# A nanobody against a polymerase beta nucleotidyltransferase domain

The surface covered by this nanobody consisted mainly of a helical face and the loop following it, on a polymerase beta nucleotidyltransferase domain-containing protein from Verrucomicrobiota. All structures and binding effects described here were predicted by computation, and none was measured.

Target sequence: MSVEGISELKETAVAYQAAVQFPALNDPRYPVHRVARSLDPYLRVIVERFQPERIILFGSYAYGQPDEHSDFDLLIIRRNIISEKASNMEIAGAFWDVPGQRPSFTILSKTPERIADRLAVKSPFYEEILGKGLEVYVAS

Starting nanobody: EVQLVESGGGLVQAGGSLRLFCAASGFTDDDYDAAWLRQAPGKRREWVALINSDGDTAYADSVKDRFTISRDNAKNTVSLQMNSLKPEDTAIYFCARQDSDGQTLWGQGTQVTVSS

In silico complex, binder last:
């Protein structure tokens, strides 16, 4: 690790002491733990700007074998959105405030009511996400 | 190698308008997201507007309803129409693109100064 890399890591650690934390990213059972620092600042942007109820990581970084081309797949459960597409676009836009190389994301915004509807009909997609995904954030 | 060059910046009175352009050189395809960001003196760079490859858009709250991002794939350009400009819009404006491989290209920036 270079001197420049050590300085950048120290600066990031100080910022985390003052901000919301995402300890689930460090669980070694989930592939995301190897790249937690790449995802963490984006989760912070989502929480601080959009105040979601829950964020769930799904896909290869939760229960697969990610590679350098894999997306971070996020289910973002949020109230009072005008539309799911508009919410996804707002979040994607805000990610540009994070400095450095931006990873690829798939962003799915849903209201709690919409999630409940999908589970009531036993949607395999949402059952997998909520059953196997990594819950990286829950509002208090 | 693709390079992005901004133009259209300058000095304008409050309430006025400017249109910024971002031209790409070299061979590109249309499968990219494009953004405008700005950095005012003494402040962090902030996102202003986003347009994705399908033409969907989003804006920061501070510029919503005053700024419009658009793209012209035939000319390989992205533009930002800025109306009802305020002194707090004074900043260096940067365009950026992220391609489908996740690679980000940045322009060098163009100064916009809004006088009261």
């Amino acid at each position: 690790m270079s001197v420049e890399g050590i300085s950048e890591l120290k600066e990031t650690a100080v910022a985390y002491q003052a901000a919301v934390q995402f300890p689930a990213l460090n669980d070694p059972r989930y592939p995301v733990h190897r790249v937690a620092r790449s995802l963490d600042p984006y989760l912070r942007v989502i929480v601080e700007r959009f105040q979601p109820e829950r964020i769930i990581l799904f896909g290869s970084y939760a229960y697969g074998q990610p590679d350098e081309h894999s997306d971070f797949d996020l289910l973002i459960i949020r109230r009072n959105i005008i539309s799911e597409k508009a919410s996804n676009m707002e979040i994607a836009g805000a990610f540009w405030d994070v400095p450095g190389q931006r990873p690829s994301f798939t962003i799915l915004s849903k209201t709690p009511e919409r999630i409940a509807d999908r589970l009531a009909v036993k949607s395999p997609f949402y059952e997998e996400i909520l059953g196997k995904g990594l819950e990286v954030y829950v509002a208090s | 190698e693709v390079q992005l060059v901004e133009s259209g910046g300058g000095l304008v009175q409050a309430g006025g308008s400017l249109r910024l352009f971002c031209a790409a050189s070299g061979f590109t395809d249309d499968d990219y997201d494009a953004a405008w960001l700005r950095q005012a003196p003494g402040k962090r760079r902030e996102w202003v507007a986003l347009i994705n490859s399908d033409g969907d858009t989003a804006y920061a709250d501070s510029v919503k309803d005053r700024f419009t991002i658009s793209r012209d794939n035939a000319k390989n350009t992205v533009s930002l129409q800025m109306n009802s400009l305020k002194p707090e819009d004074t900043a260096i404006y940067f365009c950026a693109r992220q391609d489908s491989d996740g690679q980000t290209l940045w322009g060098q920036g163009t100064q916009v100064t809004v006088s009261s």

Numbering is sequential along each chain and follows no antibody scheme. In the starting model, the binder's CDR2 lay across target Met89, while residues from CDR1, CDR3 and the framework surrounded target Trp96. Binder Asp56 and Lys64 formed salt bridges with target Lys85 and Glu90, respectively. Each mutant was made from, and compared with, the best design so far, called the incumbent.

## Asn52Ser/Thr57Asn/Ala58Ser

Asn52Ser/Thr57Asn/Ala58Ser was predicted to destabilize the complex greatly. In CDR2, binder Asn52 and Ala58 had rested against target Met89, which binder Thr57 only grazed. The mutant could not be placed reliably, so disturbed packing around the methionine was only a plausible explanation.

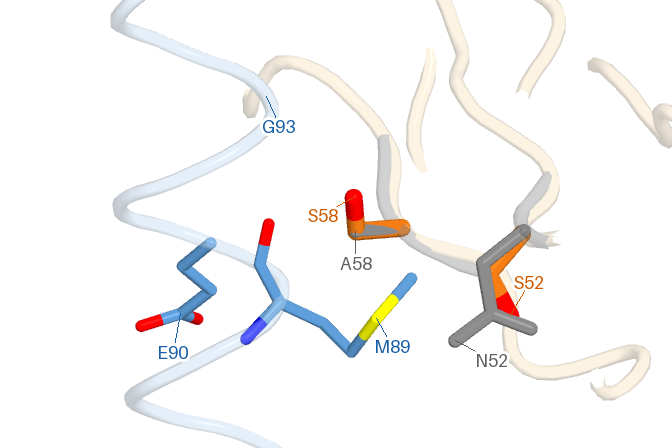
Ala58Ser and Asn52Ser are laid onto the earlier pose near target Met89, Glu90 and Gly93, with old side chains gray, new ones orange and target residues blue. The close-ups each come from a single predicted structure, whose polar contacts are dashed; only those that persist from model to model count as bonds in the text.

## Asn52Ile/Arg97Phe

Asn52Ile/Arg97Phe was expected to hurt. Binder Ile52 lost the asparagine's contact with target Met89, and binder Phe97, like the arginine, scarcely reached target Trp96. Binder Trp47 left that tryptophan and touched target Glu90, which also acquired a like-charged neighbor in binder Asp61. The added hydrophobic bulk apparently bought no useful packing.

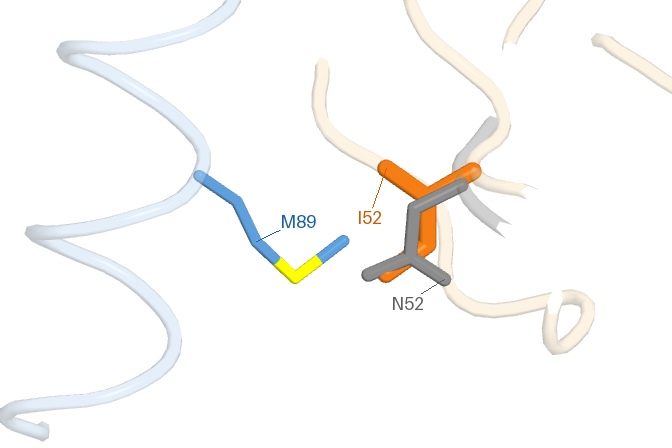
Asn52Ile is shown beside target Met89.

## Leu50Phe/Asp56Ile/Ala58Ser

A large predicted loss followed Leu50Phe/Asp56Ile/Ala58Ser. Binder Leu50 had fitted against target Met89, Ala92 and Gly93, with binder Asp56 and Ala58 also touching the methionine. Isoleucine could not preserve the salt bridge to target Lys85, but with no dependable model of this mutant, the blame could not be divided.

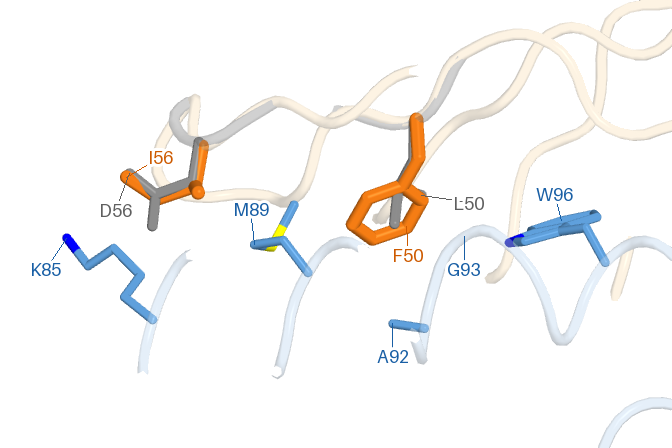
Leu50Phe and Asp56Ile are overlaid on the earlier pose with target Lys85, Met89, Ala92, Gly93 and Trp96.

## Gln98Arg

Gln98Arg was predicted to stabilize the complex, and this mutant became the incumbent. The CDR3 glutamine had touched target Trp96 and hydrogen-bonded to target Arg102. Arginine kept the tryptophan contact, lay against target Arg102 and bonded to the backbone of target Arg102 and Pro103. Its reach and hydrogen-bond donors probably outweighed the cost of bringing two positive charges together.

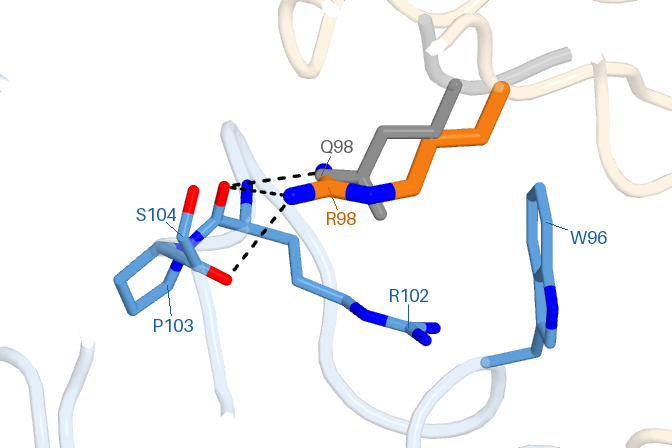
Gln98Arg appears with target Trp96, Arg102, Pro103 and Ser104.

## Leu50Ile/Asp56Lys

Leu50Ile/Asp56Lys was expected to hurt badly. It put a positive charge where binder Asp56 had paired with target Lys85, and moved the branch point of the side chain covering target Met89, Ala92 and Gly93. Repulsion or poorer fit could have been responsible, though the mutant's position remained uncertain.

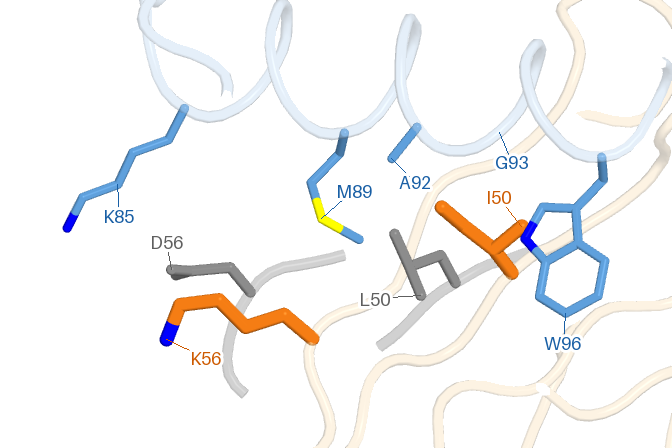
Leu50Ile and Asp56Lys are drawn with target Lys85, Met89, Ala92, Gly93 and Trp96.

## Arg97Thr/Thr104Glu

Arg97Thr/Thr104Glu gave a large predicted gain, and both CDR3 replacements were carried forward. Binder residue 97 still only brushed target Trp96, binder residue 104 still leaned on it, and binder Ala58 newly touched target Glu90. These modest changes did not explain the size of the effect. A more negative CDR3 may have suited the neighborhood of target Arg102, but neither replacement was tested alone.

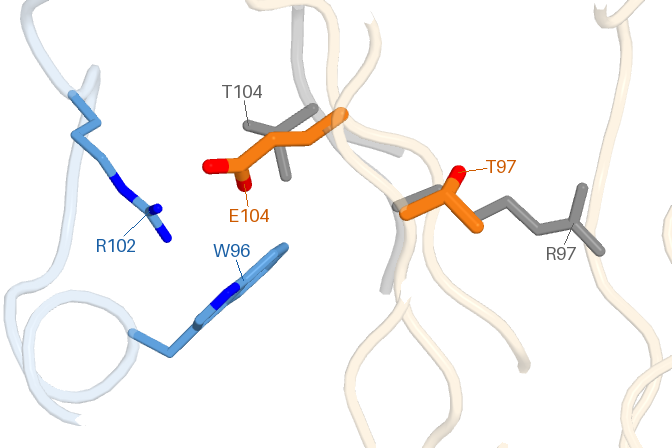
Thr104Glu and Arg97Thr are shown with target Trp96 and Arg102.

## Ala58Val

Ala58Val alone was predicted to destabilize the complex severely. Binder Ala58 had sat against target Met89 and Glu90, and with valine no credible arrangement emerged. Since the replacement added just two methyl groups, the likely reading was that this site had little room for a branched side chain.

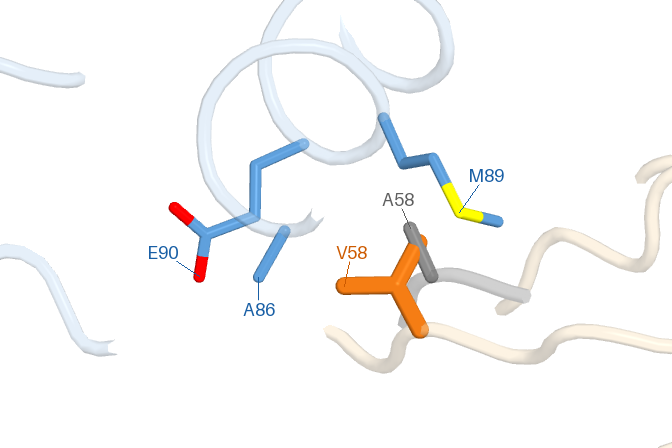
Ala58Val appears beside target Ala86, Met89 and Glu90.

## Asp56Lys/Thr57Val/Ala58Gly

For Asp56Lys/Thr57Val/Ala58Gly, the predicted loss was large. The binder's charge facing target Lys85 was reversed, its marginal contact at position 57 was altered, and the methyl group against target Met89 and Glu90 was removed. Glycine may also have loosened CDR2, although the model was too uncertain to show new contacts.

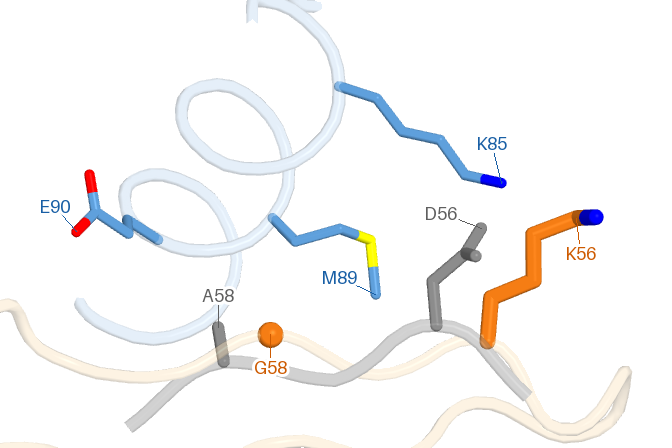
Asp56Lys and Ala58Gly are drawn near target Lys85, Met89 and Glu90.

## Thr57Leu/Ala58Asp

Thr57Leu/Ala58Asp was expected to hurt greatly. Binder Thr57 had hardly met target Met89, whereas binder Ala58 had touched both it and target Glu90. No trustworthy complex resulted, but an aspartate there would plausibly be crowded and repelled by the glutamate.

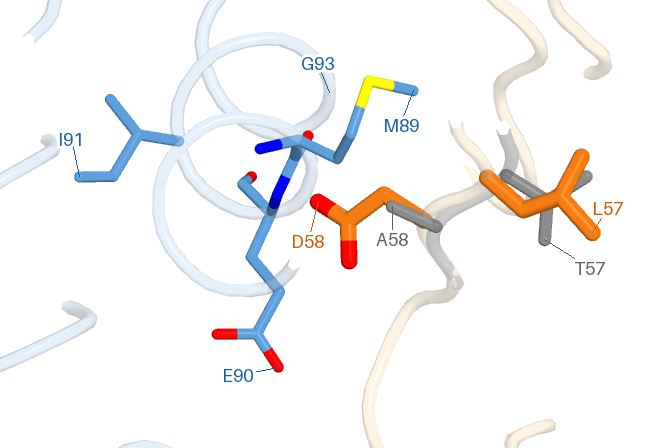
Ala58Asp and Thr57Leu are laid onto the earlier pose beside target Met89, Glu90, Ile91 and Gly93.

## Ala35Val

Ala35Val left predicted binding essentially unchanged, so the incumbent stayed. Both side chains at this CDR1 position contacted target Trp96. Binder Arg45 gained hydrogen bonds to the backbone of target Trp96 and Val98, while binder Trp47 and Trp106 lost their packing against the target tryptophan. These changes may have canceled out.

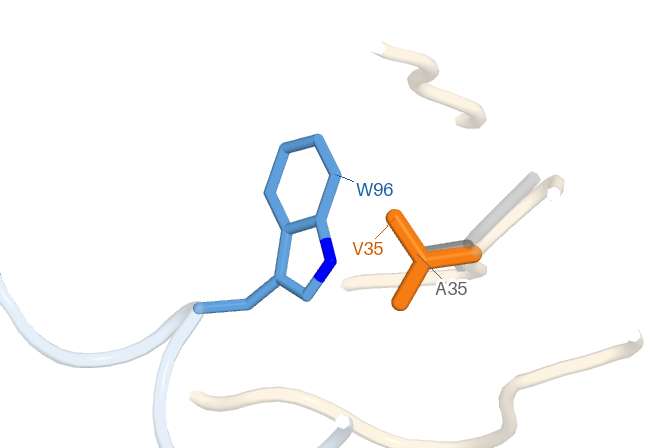
Ala35Val is shown against target Trp96.

## Asp56Met/Gly102Asn/Glu104Arg

Asp56Met/Gly102Asn/Glu104Arg was predicted to destabilize the complex strongly. CDR3 nevertheless gained hydrogen bonds, including those from binder Asn102 and Arg104 to the backbone of target Arg102 and Trp96, respectively. Binder Met56 still touched target Lys85 and Met89 but made no salt bridge, and binder Ala58 and Trp106 lost contact with target Glu90 and Trp96. The new bonds perhaps could not repay the lost packing and negative charges.

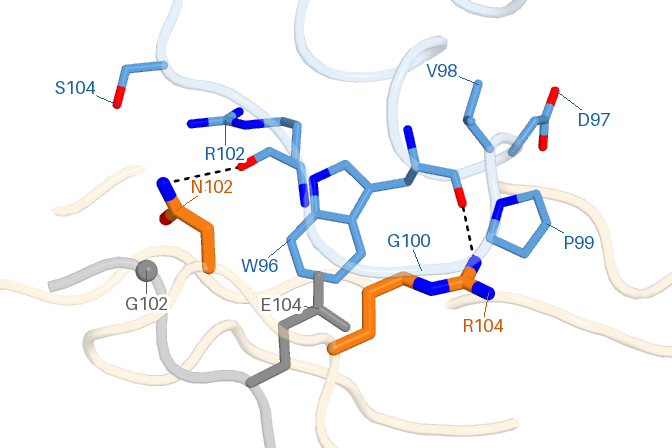
Glu104Arg and Gly102Asn appear near target Trp96, Pro99 and Arg102, with the old binder laid onto the new pose.

## Leu50Phe/Asn52Thr/Thr57Ser

Leu50Phe/Asn52Thr/Thr57Ser brought a steep predicted loss. Binder Phe50 kept the leucine's contacts and also reached target Trp96, while binder Thr52 and Ser57 behaved much like their predecessors. However, binder Trp106 left target Trp96, and target Glu90 lost binder Ala58 and came near the like charge of binder Asp61. The larger ring may have shifted the binder's seating on the helix.

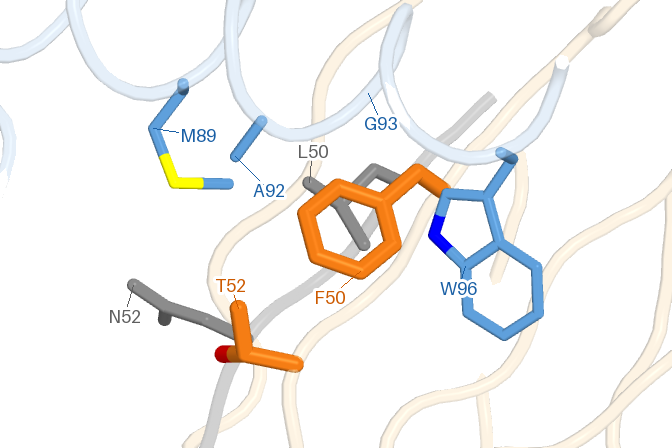
Leu50Phe and Asn52Thr are drawn with target Met89, Ala92, Gly93 and Trp96.

## Glu104Asp

Glu104Asp was predicted to be about neutral and was not kept. Binder Asp104 retained contact with target Trp96 and formed a salt bridge with target Arg102. Meanwhile, binder Arg98 traded its packing against target Trp96 for a renewed bond to the backbone of target Pro103. Either acidic side chain seemed acceptable here.

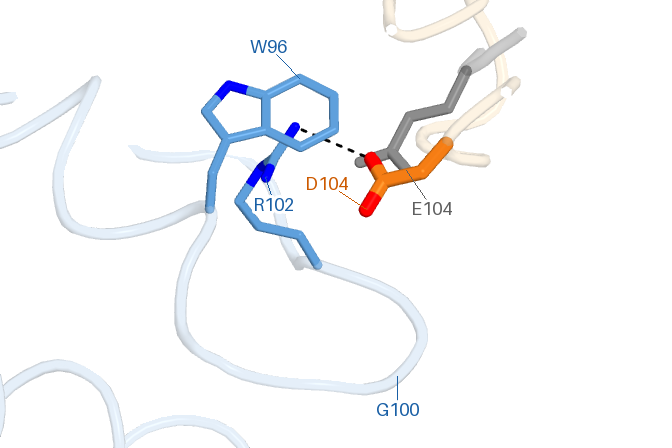
Glu104Asp is shown with target Trp96, Gly100 and Arg102, the old binder superimposed on the new pose.

## Asn52Asp

Asn52Asp was expected to hurt. Binder Asp52 stayed against target Met89 and added a salt bridge to target Lys85, so the contacts did not explain the result. Possibly a second carboxylate near binder Asp56 cost more in repulsion or lost hydration than it returned.

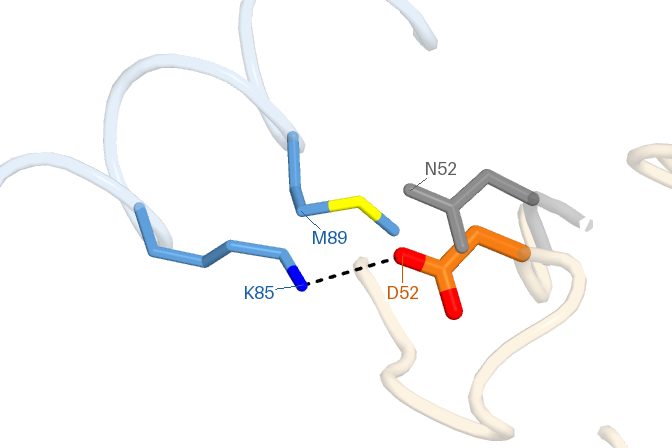
Asn52Asp appears beside target Lys85 and Met89.

## Leu50Phe/Ala58Gly

With Leu50Phe/Ala58Gly, the complex was predicted to be far less stable. Both original binder residues had touched target Met89, and enlarging one while trimming the other may have spoiled their fit to the helix. The mutant had no well-defined placement against which to check this.

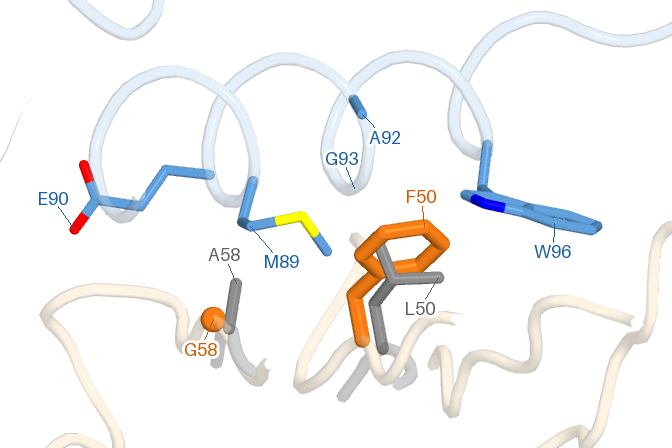
Leu50Phe and Ala58Gly are shown with target Met89, Glu90, Ala92, Gly93 and Trp96.

## Asp29Ser/Ala35Val/Thr97Arg

Asp29Ser/Ala35Val/Thr97Arg was expected to help, and it became the incumbent. Binder residue 29, in CDR1, had no persistent target contact before or after, and restoring binder Arg97 ended a marginal contact with target Trp96. Binder Val35 touched that tryptophan as alanine had, while binder Trp47 withdrew from it. The contacts offered no clear cause, and Ala35Val alone had been neutral. Tolerance of the returning arginine did suggest that Thr104Glu had mattered in the earlier pair.

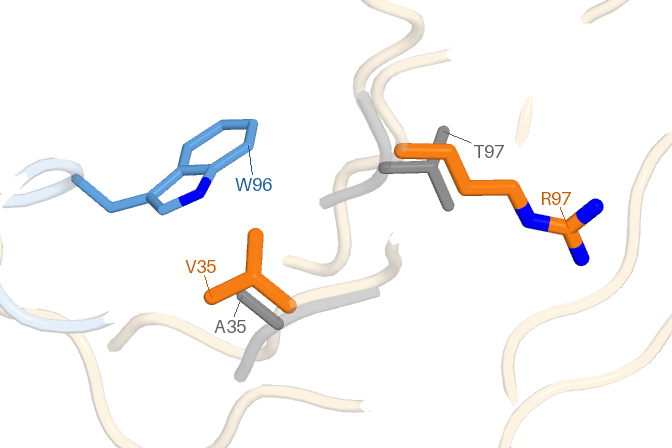
Ala35Val and Thr97Arg are drawn with target Trp96.

## Leu50Asn/Thr57Tyr/Glu104Tyr

Leu50Asn/Thr57Tyr/Glu104Tyr produced a large predicted loss. Binder Asn50 bonded to the backbone of target Met89 and still touched target Gly93, but gave up the leucine's packing against target Met89 and Ala92. Binder Tyr57 remained peripheral. In the incumbent, binder Glu104 had formed a salt bridge with target Arg102; tyrosine instead bonded to that residue's backbone and touched target Trp96 and Gln101. Hydrogen bonds were apparently a poor exchange for nonpolar packing and charge pairing.

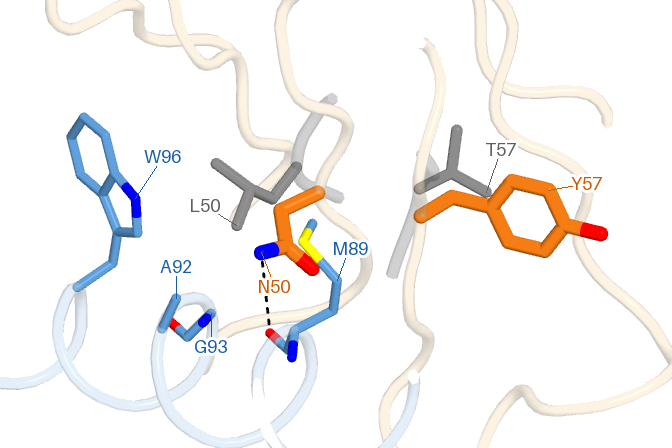
Leu50Asn and Thr57Tyr appear with target Met89, Ala92, Gly93 and Trp96.

## Asp29Ser/Ala35Val/Gln98Arg/Thr104Glu

The best design overall carried Asp29Ser/Ala35Val/Gln98Arg/Thr104Glu, with binder position 97 back at its original arginine. Its interface was modeled with confidence, and its predicted gain over the start was large.

Final nanobody: EVQLVESGGGLVQAGGSLRLFCAASGFTSDDYDAVWLRQAPGKRREWVALINSDGDTAYADSVKDRFTISRDNAKNTVSLQMNSLKPEDTAIYFCARRDSDGQELWGQGTQVTVSS

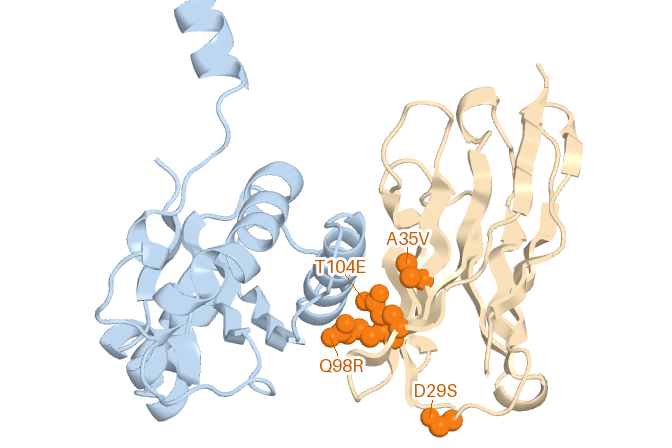
The whole final complex is shown with the target pale blue, the binder pale orange and the side chains that differ from the start as orange spheres.

## What the target asked of a binder

Around target Met89, the predictions favored the original CDR2: aliphatic Leu50, neutral Asn52, small Ala58 and acidic Asp56, the last paired with target Lys85. Every mutant that altered CDR2 was a predicted loss, though only binder positions 52 and 58 were tested singly. Binder Lys64 supplied a positive partner for target Glu90. Target Trp96 was enclosed by nonpolar binder side chains, namely alanine or valine at 35 and the unvaried Leu37, Ala96 and Trp106.

Toward target Arg102, the predictions favored a long hydrogen-bond donor, arginine, at binder position 98, and probably an acid of either length at 104. They argued against branching at binder position 58 and an added negative charge at 52, and, less directly, against aromatic or polar residues at 50 and removal of the acid at 56. Extra hydrogen bonds or salt bridges were no assurance of a predicted gain, particularly when existing contacts along the helix were given up.